# A nanobody against an acidic face of a bacterial RES domain protein

The site on this bacterial RES domain-containing protein posed a mixed chemical problem. Aspartates and glutamates lay beside exposed strand backbone and a hydrophobic patch, so a binder had to cover nonpolar surface while compensating the polar groups from which it displaced water. All structures and binding outcomes here were computed, not measured.

Target sequence: MPTAWRLLKTKFAHDAFSGEGARLYGGRWNSSGTAMVYLGESVSLCALEVLVHLQATAPLDAYSLIRVDYDSSYMADVDQTALPPEWADSPPPAEVQQIGDSWVAGSAGLLLRVPSAIVPAESNILLNPKHPDFGTLRISAPVRFRFDPRLFK

Starting nanobody: EVQLVESGGGVVQPGRSLRLSCAASGFSLSRGKMHWVRQAPGKGLEWIGNIYYDGSTKYNPSLKSLVTISRDDSTNTLYLQMNSLRAEDTAIYYCARSPYIKSKSVPAFAYWGKGTLVTVSS

Computed backbone of the complex, before any changes:
């Protein structure tokens, strides 16, 4: 079974799979109003995704890492060659957000592999938290994650 | 609503050239990956080529010397130029858009038109 990862502040770990943060604020692959869970294909990519948004006080926060094992038959893929050239821009283009919005609204699948804007040769994984097959995921208990202090010199 | 409408088909003599058009609405051609495909009588679909958002093209190797795909972003129109037409080029020609999400169970193309018939006949 392949593995994906979720890295988040420990205080939110009890709500790691509701998609509420993305629903409130939007993300690259969803607009406000669409619940979405963002996973990484590796722990190191998850860490980089957190670091690019890190506030000055964030090194003091506790982080939790959650393992998600899934059946690869539930994974679909974005075709990176079909994306508009600005897909990786900040802020995210509305057209890119609408891809995820439509995917969730149509209940088209459980998991969607998308390119990472930070490391485009690697992928993040979108999870539809309201998909009827959510129960097929094997989700671990959260484990303490600590950033190496040298990252903040 | 996404729509694709092909035009420019008809009866043409062997050796002549023909330019097909595909008018797109509901999205910008410059933001998607577009294809031309054809279906000859009694045969399956044959891929002709595609055009990427940046205007680069890729062609079926067997047709590469005979066809050119281009796009006019100001009119949101895709073109297929066909040269040195032969009787075996008789087919219904379709333009199609790649979906953003690769699917295991749905057609490779999310949208396509009704097609335009080209008949190469003396």
């Amino acid at each position: 079974m392949p593995t994906a990862w979720r890295l988040l502040k420990t205080k939110f770990a009890h709500d790691a799979f509701s998609g509420e943060g993305a629903r409130l604020y939007g993300g690259r692959w969803n607009s406000s109003g669409t619940a979405m869970v963002y996973l990484g294909e590796s722990v190191s990519l998850c860490a980089l995704e957190v670091l690019v948004h890190l506030q000055a006080t964030a090194p003091l926060d506790a982080y939790s890492l959650i393992r998600v094992d899934y059946d690869s038959s539930y994974m679909a893929d974005v075709d990176q060659t079909a994306l508009p050239p600005e897909w990786a821009d900040s802020p995210p283009p509305a057209e890119v957000q609408q891809i995820g919005d439509s995917w969730v609204a149509g209940s088209a699948g459980l998991l969607l592999r998308v390119p990472s804007a930070i490391v485009p040769a690697e992928s993040n994984i979108l999870l539809n938290p309201k998909h009827p097959d959510f129960g097929t995921l094997r989700i671990s208990a959260p484990v303490r994650f600590r950033f190496d202090p040298r990252l903040f010199k | 609503e996404v729509q694709l409408v092909e035009s420019g088909g008809g009866v043409v003599q062997p050796g002549r050239s023909l330019r097909l058009s595909c008018a797109a609405s509901g999205f910008s051609l410059s933001r998607g990956k577009m294809h031309w495909v054809r279906q000859a009588p009694g045969k399956g679909l044959e891929w002709i080529g595609n055009i990427y958002y940046d205007g680069s093209t890729k062609y079926n190797p067997s047709l590469k010397s005979l066809v050119t795909i281009s796009r006019d972003d100001s009119t949101n129109t895709l073109y297929l130029q066909m040269n040195s037409l032969r009787a075996e080029d008789t087919a219904i020609y379709y333009c199609a858009r790649s979906p953003y999400i690769k699917s295991k169970s749905v057609p490779a193309f999310a949208y396509w038109g009704k097609g335009t018939l080209v008949t190469v006949s003396s």

Numbering is sequential along each chain and follows no antibody scheme. Every edit was made to the nanobody, each time starting from the best design so far.

## The strand edge and adjoining loop

The first design combined K33Q in CDR1 with K102T in CDR3. K33 had formed a salt bridge with target D79 and a hydrogen bond with T81, while K102 had paired backbone to backbone with target D77 and lain against D77 and D79. Computed scoring placed the pair far below the starting design. No reliable binding pose emerged, plausibly because two positive charges had been removed from beside the aspartates.

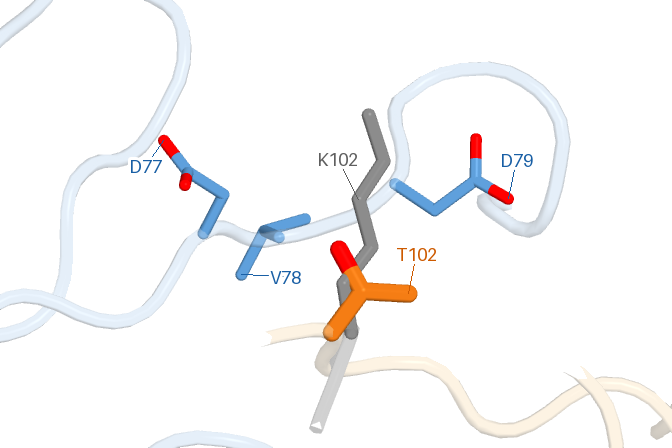
K102T beside target D77, V78 and D79, with the old side chain gray, the new one orange and target residues blue. Here and below, any dashes link polar atoms that lie close in one sampled model; the text goes by what most predictions agree on, which may be fewer bonds.

Y100P and K104E both changed CDR3. Y100 had shared a backbone hydrogen bond with target D79, hydrogen-bonded to E95 and touched A82 and I99, whereas K104 had no consistent partner. Predicted engagement of the target waned sharply, and the nanobody could not be confidently placed. Proline may have distorted the backbone pairing, though reversing a charge near an acidic surface could also have contributed.

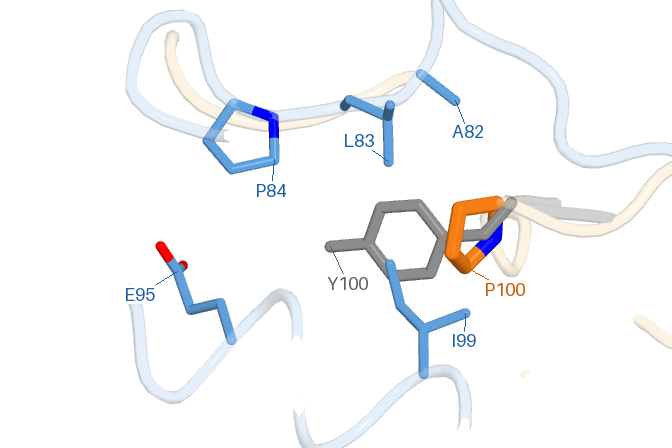
Y100P with target A82, E95 and I99.

K33L replaced the lysine bridging to target D79, and Y53W enlarged the CDR2 ring resting on target P85. According to the prediction, these edits made the binder much worse at holding the target. The pose became uncertain. Leucine cannot form a salt bridge, which offered a likely explanation, but the tryptophan's effect could not be separated.

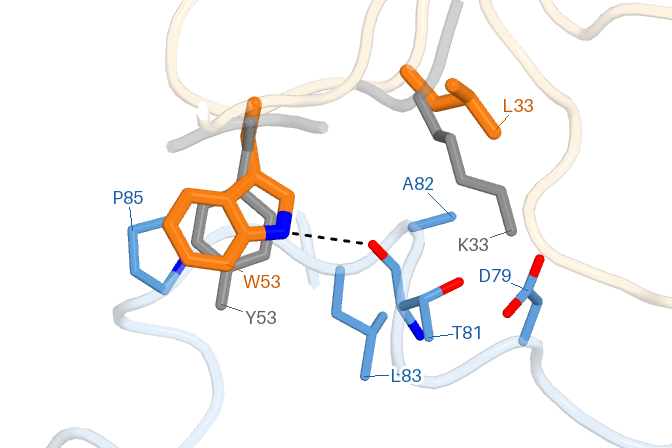
K33L and Y53W with target D79, T81 and P85.

S28T altered a CDR1 residue with no lasting target contact, and Y53H changed the ring against target P85. Computed scoring placed this design above the starting one, and both edits were carried forward. H53 still met P85, T28 remained uninvolved, and binder Y100 gained contact with target L83. The smaller ring may have let the loops settle differently, although neither edit was tested alone.

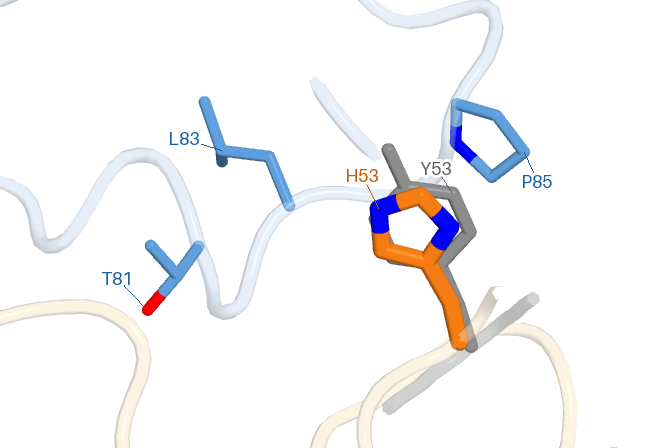
Y53H with target T81, L83 and P85.

## The rim of the interface

S98M and S103R lengthened two CDR3 serines. S98 had only grazed target A82, and S103 had no regular contact. Predicted engagement fell far below that of the best design so far, with no dependable pose. The old contacts did not explain so large a loss, though bulkier side chains might have disturbed the loop's shape.

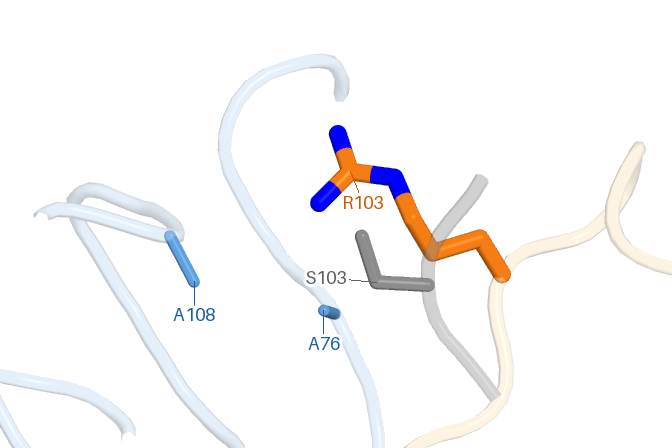
S103R with target A76 and A108.

Y52S removed the CDR2 ring that lay against target T81, while S105Q changed a CDR3 residue without a stable partner. The prediction made this binder much worse at holding the target and gave no trustworthy arrangement of the complex. Serine probably could not replace the ring's packing, but an effect of glutamine on CDR3 remained possible.

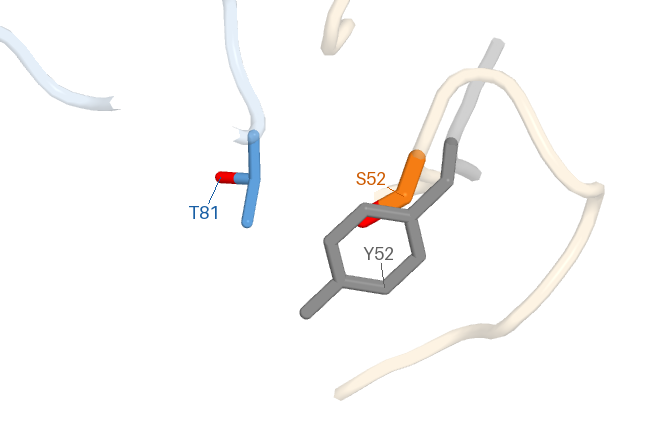
Y52S beside target T81.

## The acidic side chains

K33Q came next with R97Q in CDR3. The old residues had formed salt bridges with target D79 and E95, respectively. Computed scoring put the variant far below the best design so far, and its contacts could not be assigned. Glutamine can donate hydrogen bonds but carries no charge, suggesting that polarity alone was insufficient at one or both positions.

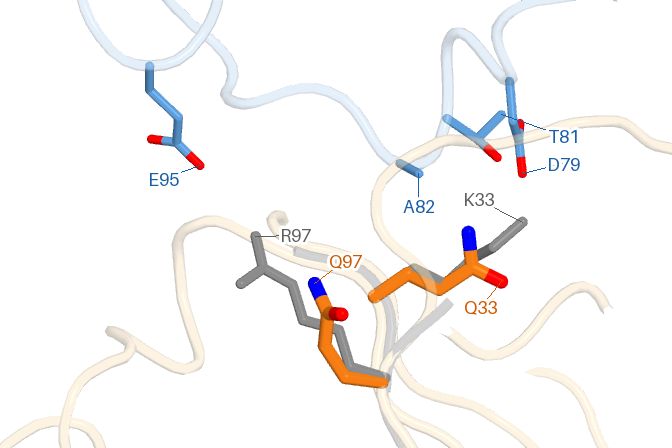
K33Q and R97Q, laid onto the earlier design's pose, with target D79, T81 and E95.

Y100H and K102Y changed the CDR3 residues whose backbones paired with target D79 and D77. Modelled engagement dropped steeply, leaving no convincing pose. Both replacements could in principle make the same backbone bonds, so the side chains were the likelier cause: histidine has less reach toward target E95, and tyrosine offers the aspartates no positive charge.

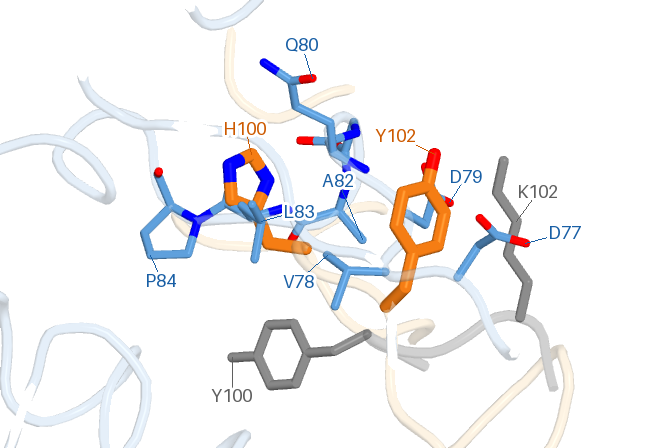
Y100H and K102Y, overlaid on the earlier pose, with target D77, D79, A82 and L83.

R31G removed a CDR1 arginine that by then bridged to both target E86 and E95, and Y100F took the hydroxyl from the tyrosine bonded to E95. According to the prediction, the binder became far worse at holding the target. No clear binding mode remained. Both edits removed groups suited to the glutamates, and glycine may also have loosened CDR1.

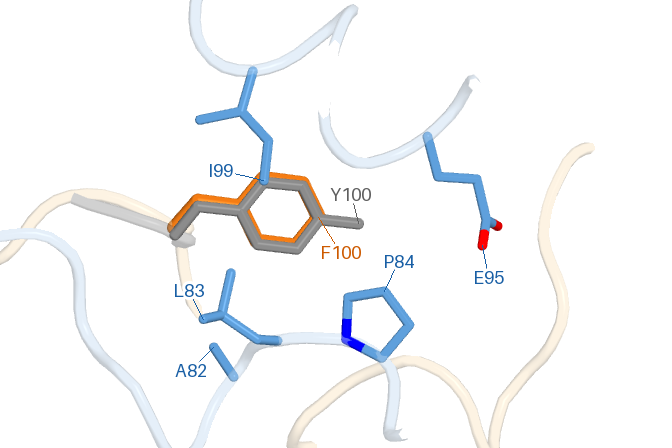
Y100F with target A82, L83, E95 and I99.

R31H and K33Y put rings in place of the CDR1 residues that paired with target E86, E95 and D79. The computed ranking left this design far beneath the best so far, without a credible pose. Histidine is mostly uncharged at neutral pH, as is tyrosine, so lost salt bridges were a reasonable explanation.

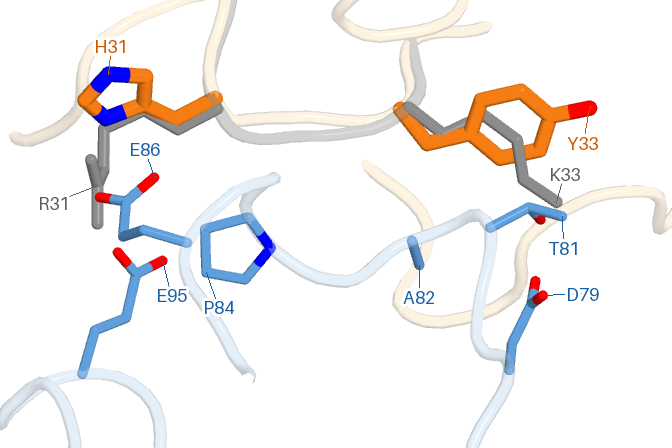
R31H and K33Y, overlaid on the earlier pose, with target D79, E86 and E95.

R31N shortened the partner of target E86 and E95, while K102R exchanged the lysine lying along target D77 and D79. Predicted engagement weakened greatly, and the complex was poorly defined. Position 102 kept its charge, which pointed toward the loss of R31, although arginine's broader head might also have fitted badly at 102.

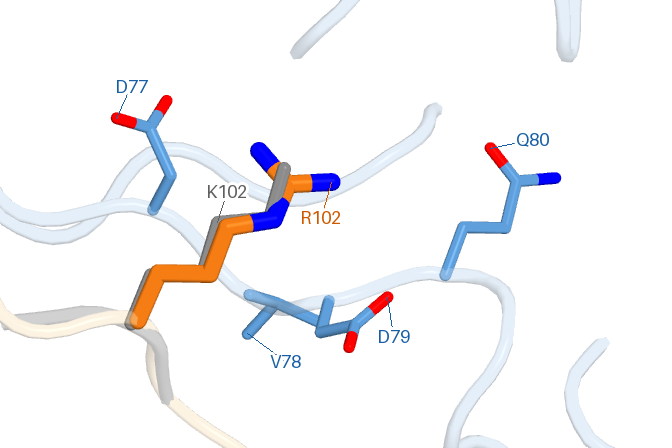
K102R with target D77, V78, D79 and Q80.

K33L and K102H replaced the lysine bridging to target D79 and the one alongside D77. The model made this binder much worse at holding the target and could not position it reliably. As in the first design, removing positive charge from beside the aspartates was the likely cost.

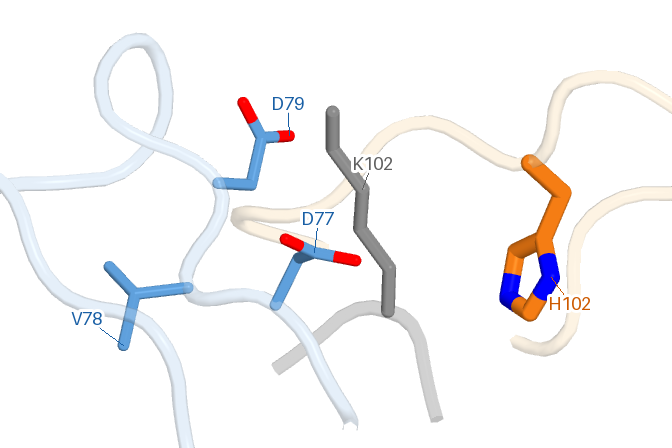
K102H, overlaid on the earlier pose, with target D77, V78 and D79.

## The surface around target A82 and E95

G32A added a methyl group where CDR1 brushed target A82. Y100A truncated the tyrosine that touched target A82, L83 and I99 and bonded to D79 and E95. Computed scoring placed the design below the best so far, though a pose survived. A100 kept the backbone bond to D79 and contact with I99, but lost the rest, and A32 still only brushed A82. Binder K33 and I101 gained contacts with target A82 and I99, respectively. The tyrosine side chain therefore seemed helpful but not essential for docking.

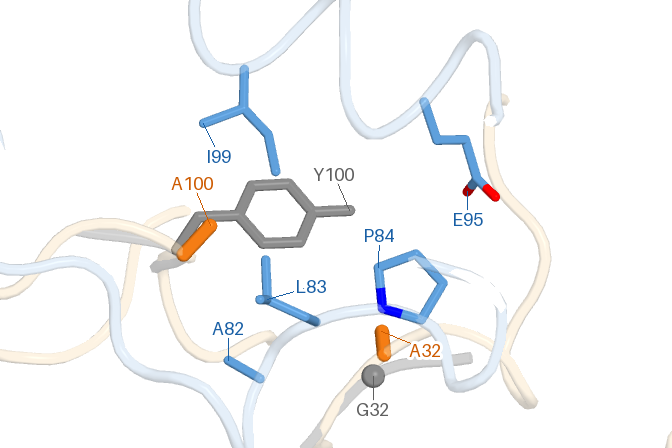
Y100A and G32A with target A82, L83, E95 and I99.

G32Y placed a ring at the same glycine near target A82, and K58D reversed a CDR2 charge that had no steady partner. Predicted engagement intensified, and both edits were kept. Y32 lay against target E95 and hydrogen-bonded to it. Binder Y100 also gained packing against E95 while losing target A82 and L83, and binder H53 lost target P85. The added interactions with E95 probably outweighed those losses, though a contribution from K58D could not be excluded.

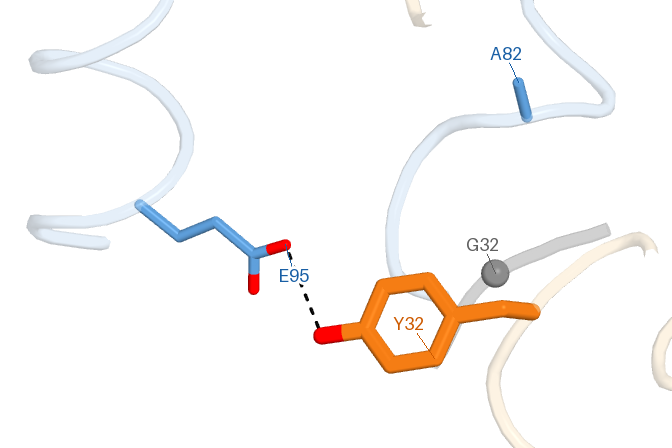
G32Y with target A82 and E95.

## CDR3 and the strand edge

V106G and P107L changed neighbouring CDR3 residues, neither in sustained contact with the target. According to the prediction, they made the binder better at holding it, and both were carried forward. The new residues made no sustained contact either, so contacts did not explain the gain. A less constrained loop may have presented its binding residues more favorably.

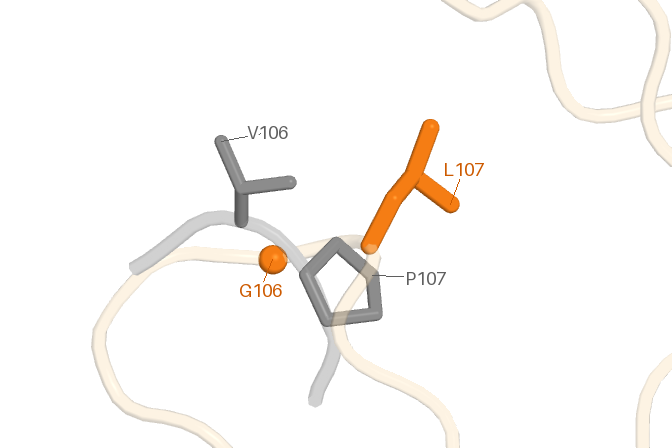
V106G and P107L, with no target residue close enough to be drawn.

K33Q and K102T were then repeated on this background. K33 had bridged to target D79 and both bonded to and touched T81, while K102 had still lain along D77 and D79. Computed scoring placed the pair far below the best design so far, again with no reliable pose. The accumulated edits apparently had not relieved the dependence on one or both lysines.

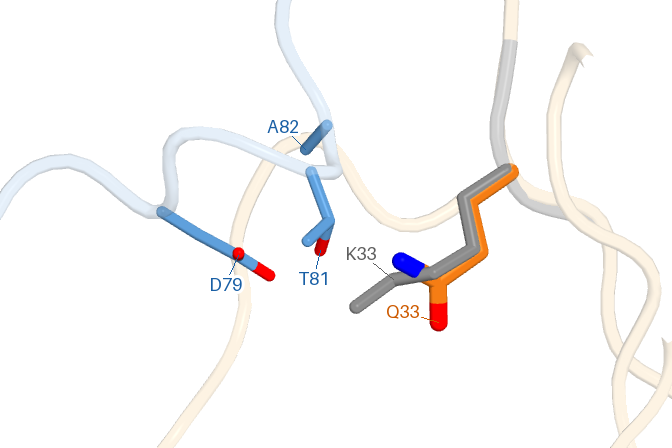
K33Q, overlaid on the earlier pose, with target D79, T81 and A82.

## The whole interface

The best design overall carried S28T, G32Y, Y53H, K58D, V106G and P107L. It ranked far above the start in the predictions, and its interface was modelled with moderate confidence.

Final nanobody: EVQLVESGGGVVQPGRSLRLSCAASGFTLSRYKMHWVRQAPGKGLEWIGNIYHDGSTDYNPSLKSLVTISRDDSTNTLYLQMNSLRAEDTAIYYCARSPYIKSKSGLAFAYWGKGTLVTVSS

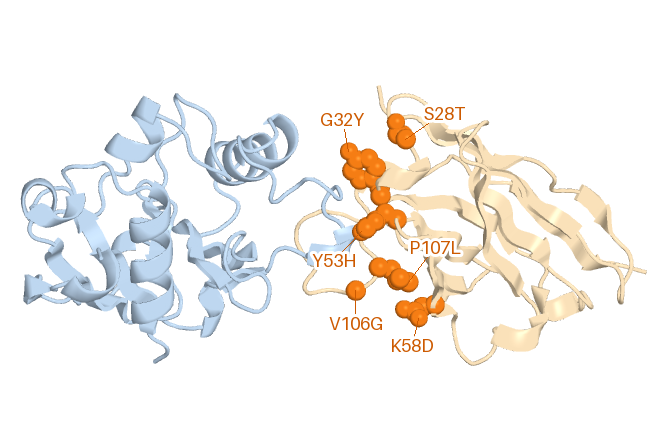
The final complex, with the target pale blue, the binder pale orange and side chains that differ from the start as orange spheres.

The predictions favored positive side chains facing the target's acids: binder R31 against E86 and E95, K33 against D79, and K102 along D77 and D79. They also favored a CDR3 backbone that paired with target D79 and D77 through positions 100 and 102, with hydrophobic I101 between them covering target W103 and L112. Tyrosines at binder positions 32 and 100 supplied packing and hydrogen bonds to target E95. In CDR2, Y52 covered target T81, and H53 again met target P85 in the final model.

The predictions argued against replacing binder R31, K33 or K102, substituting Y100, shrinking Y52, or enlarging S98 and S103 together. Because edits came in pairs, these cautions were firmest for R31, K33, Y100 and K102, where several different combinations all lost ground. The favored binder kept those residues, added a hydrogen-bonding ring beside target E95, and carried glycine and leucine at CDR3 positions 106 and 107.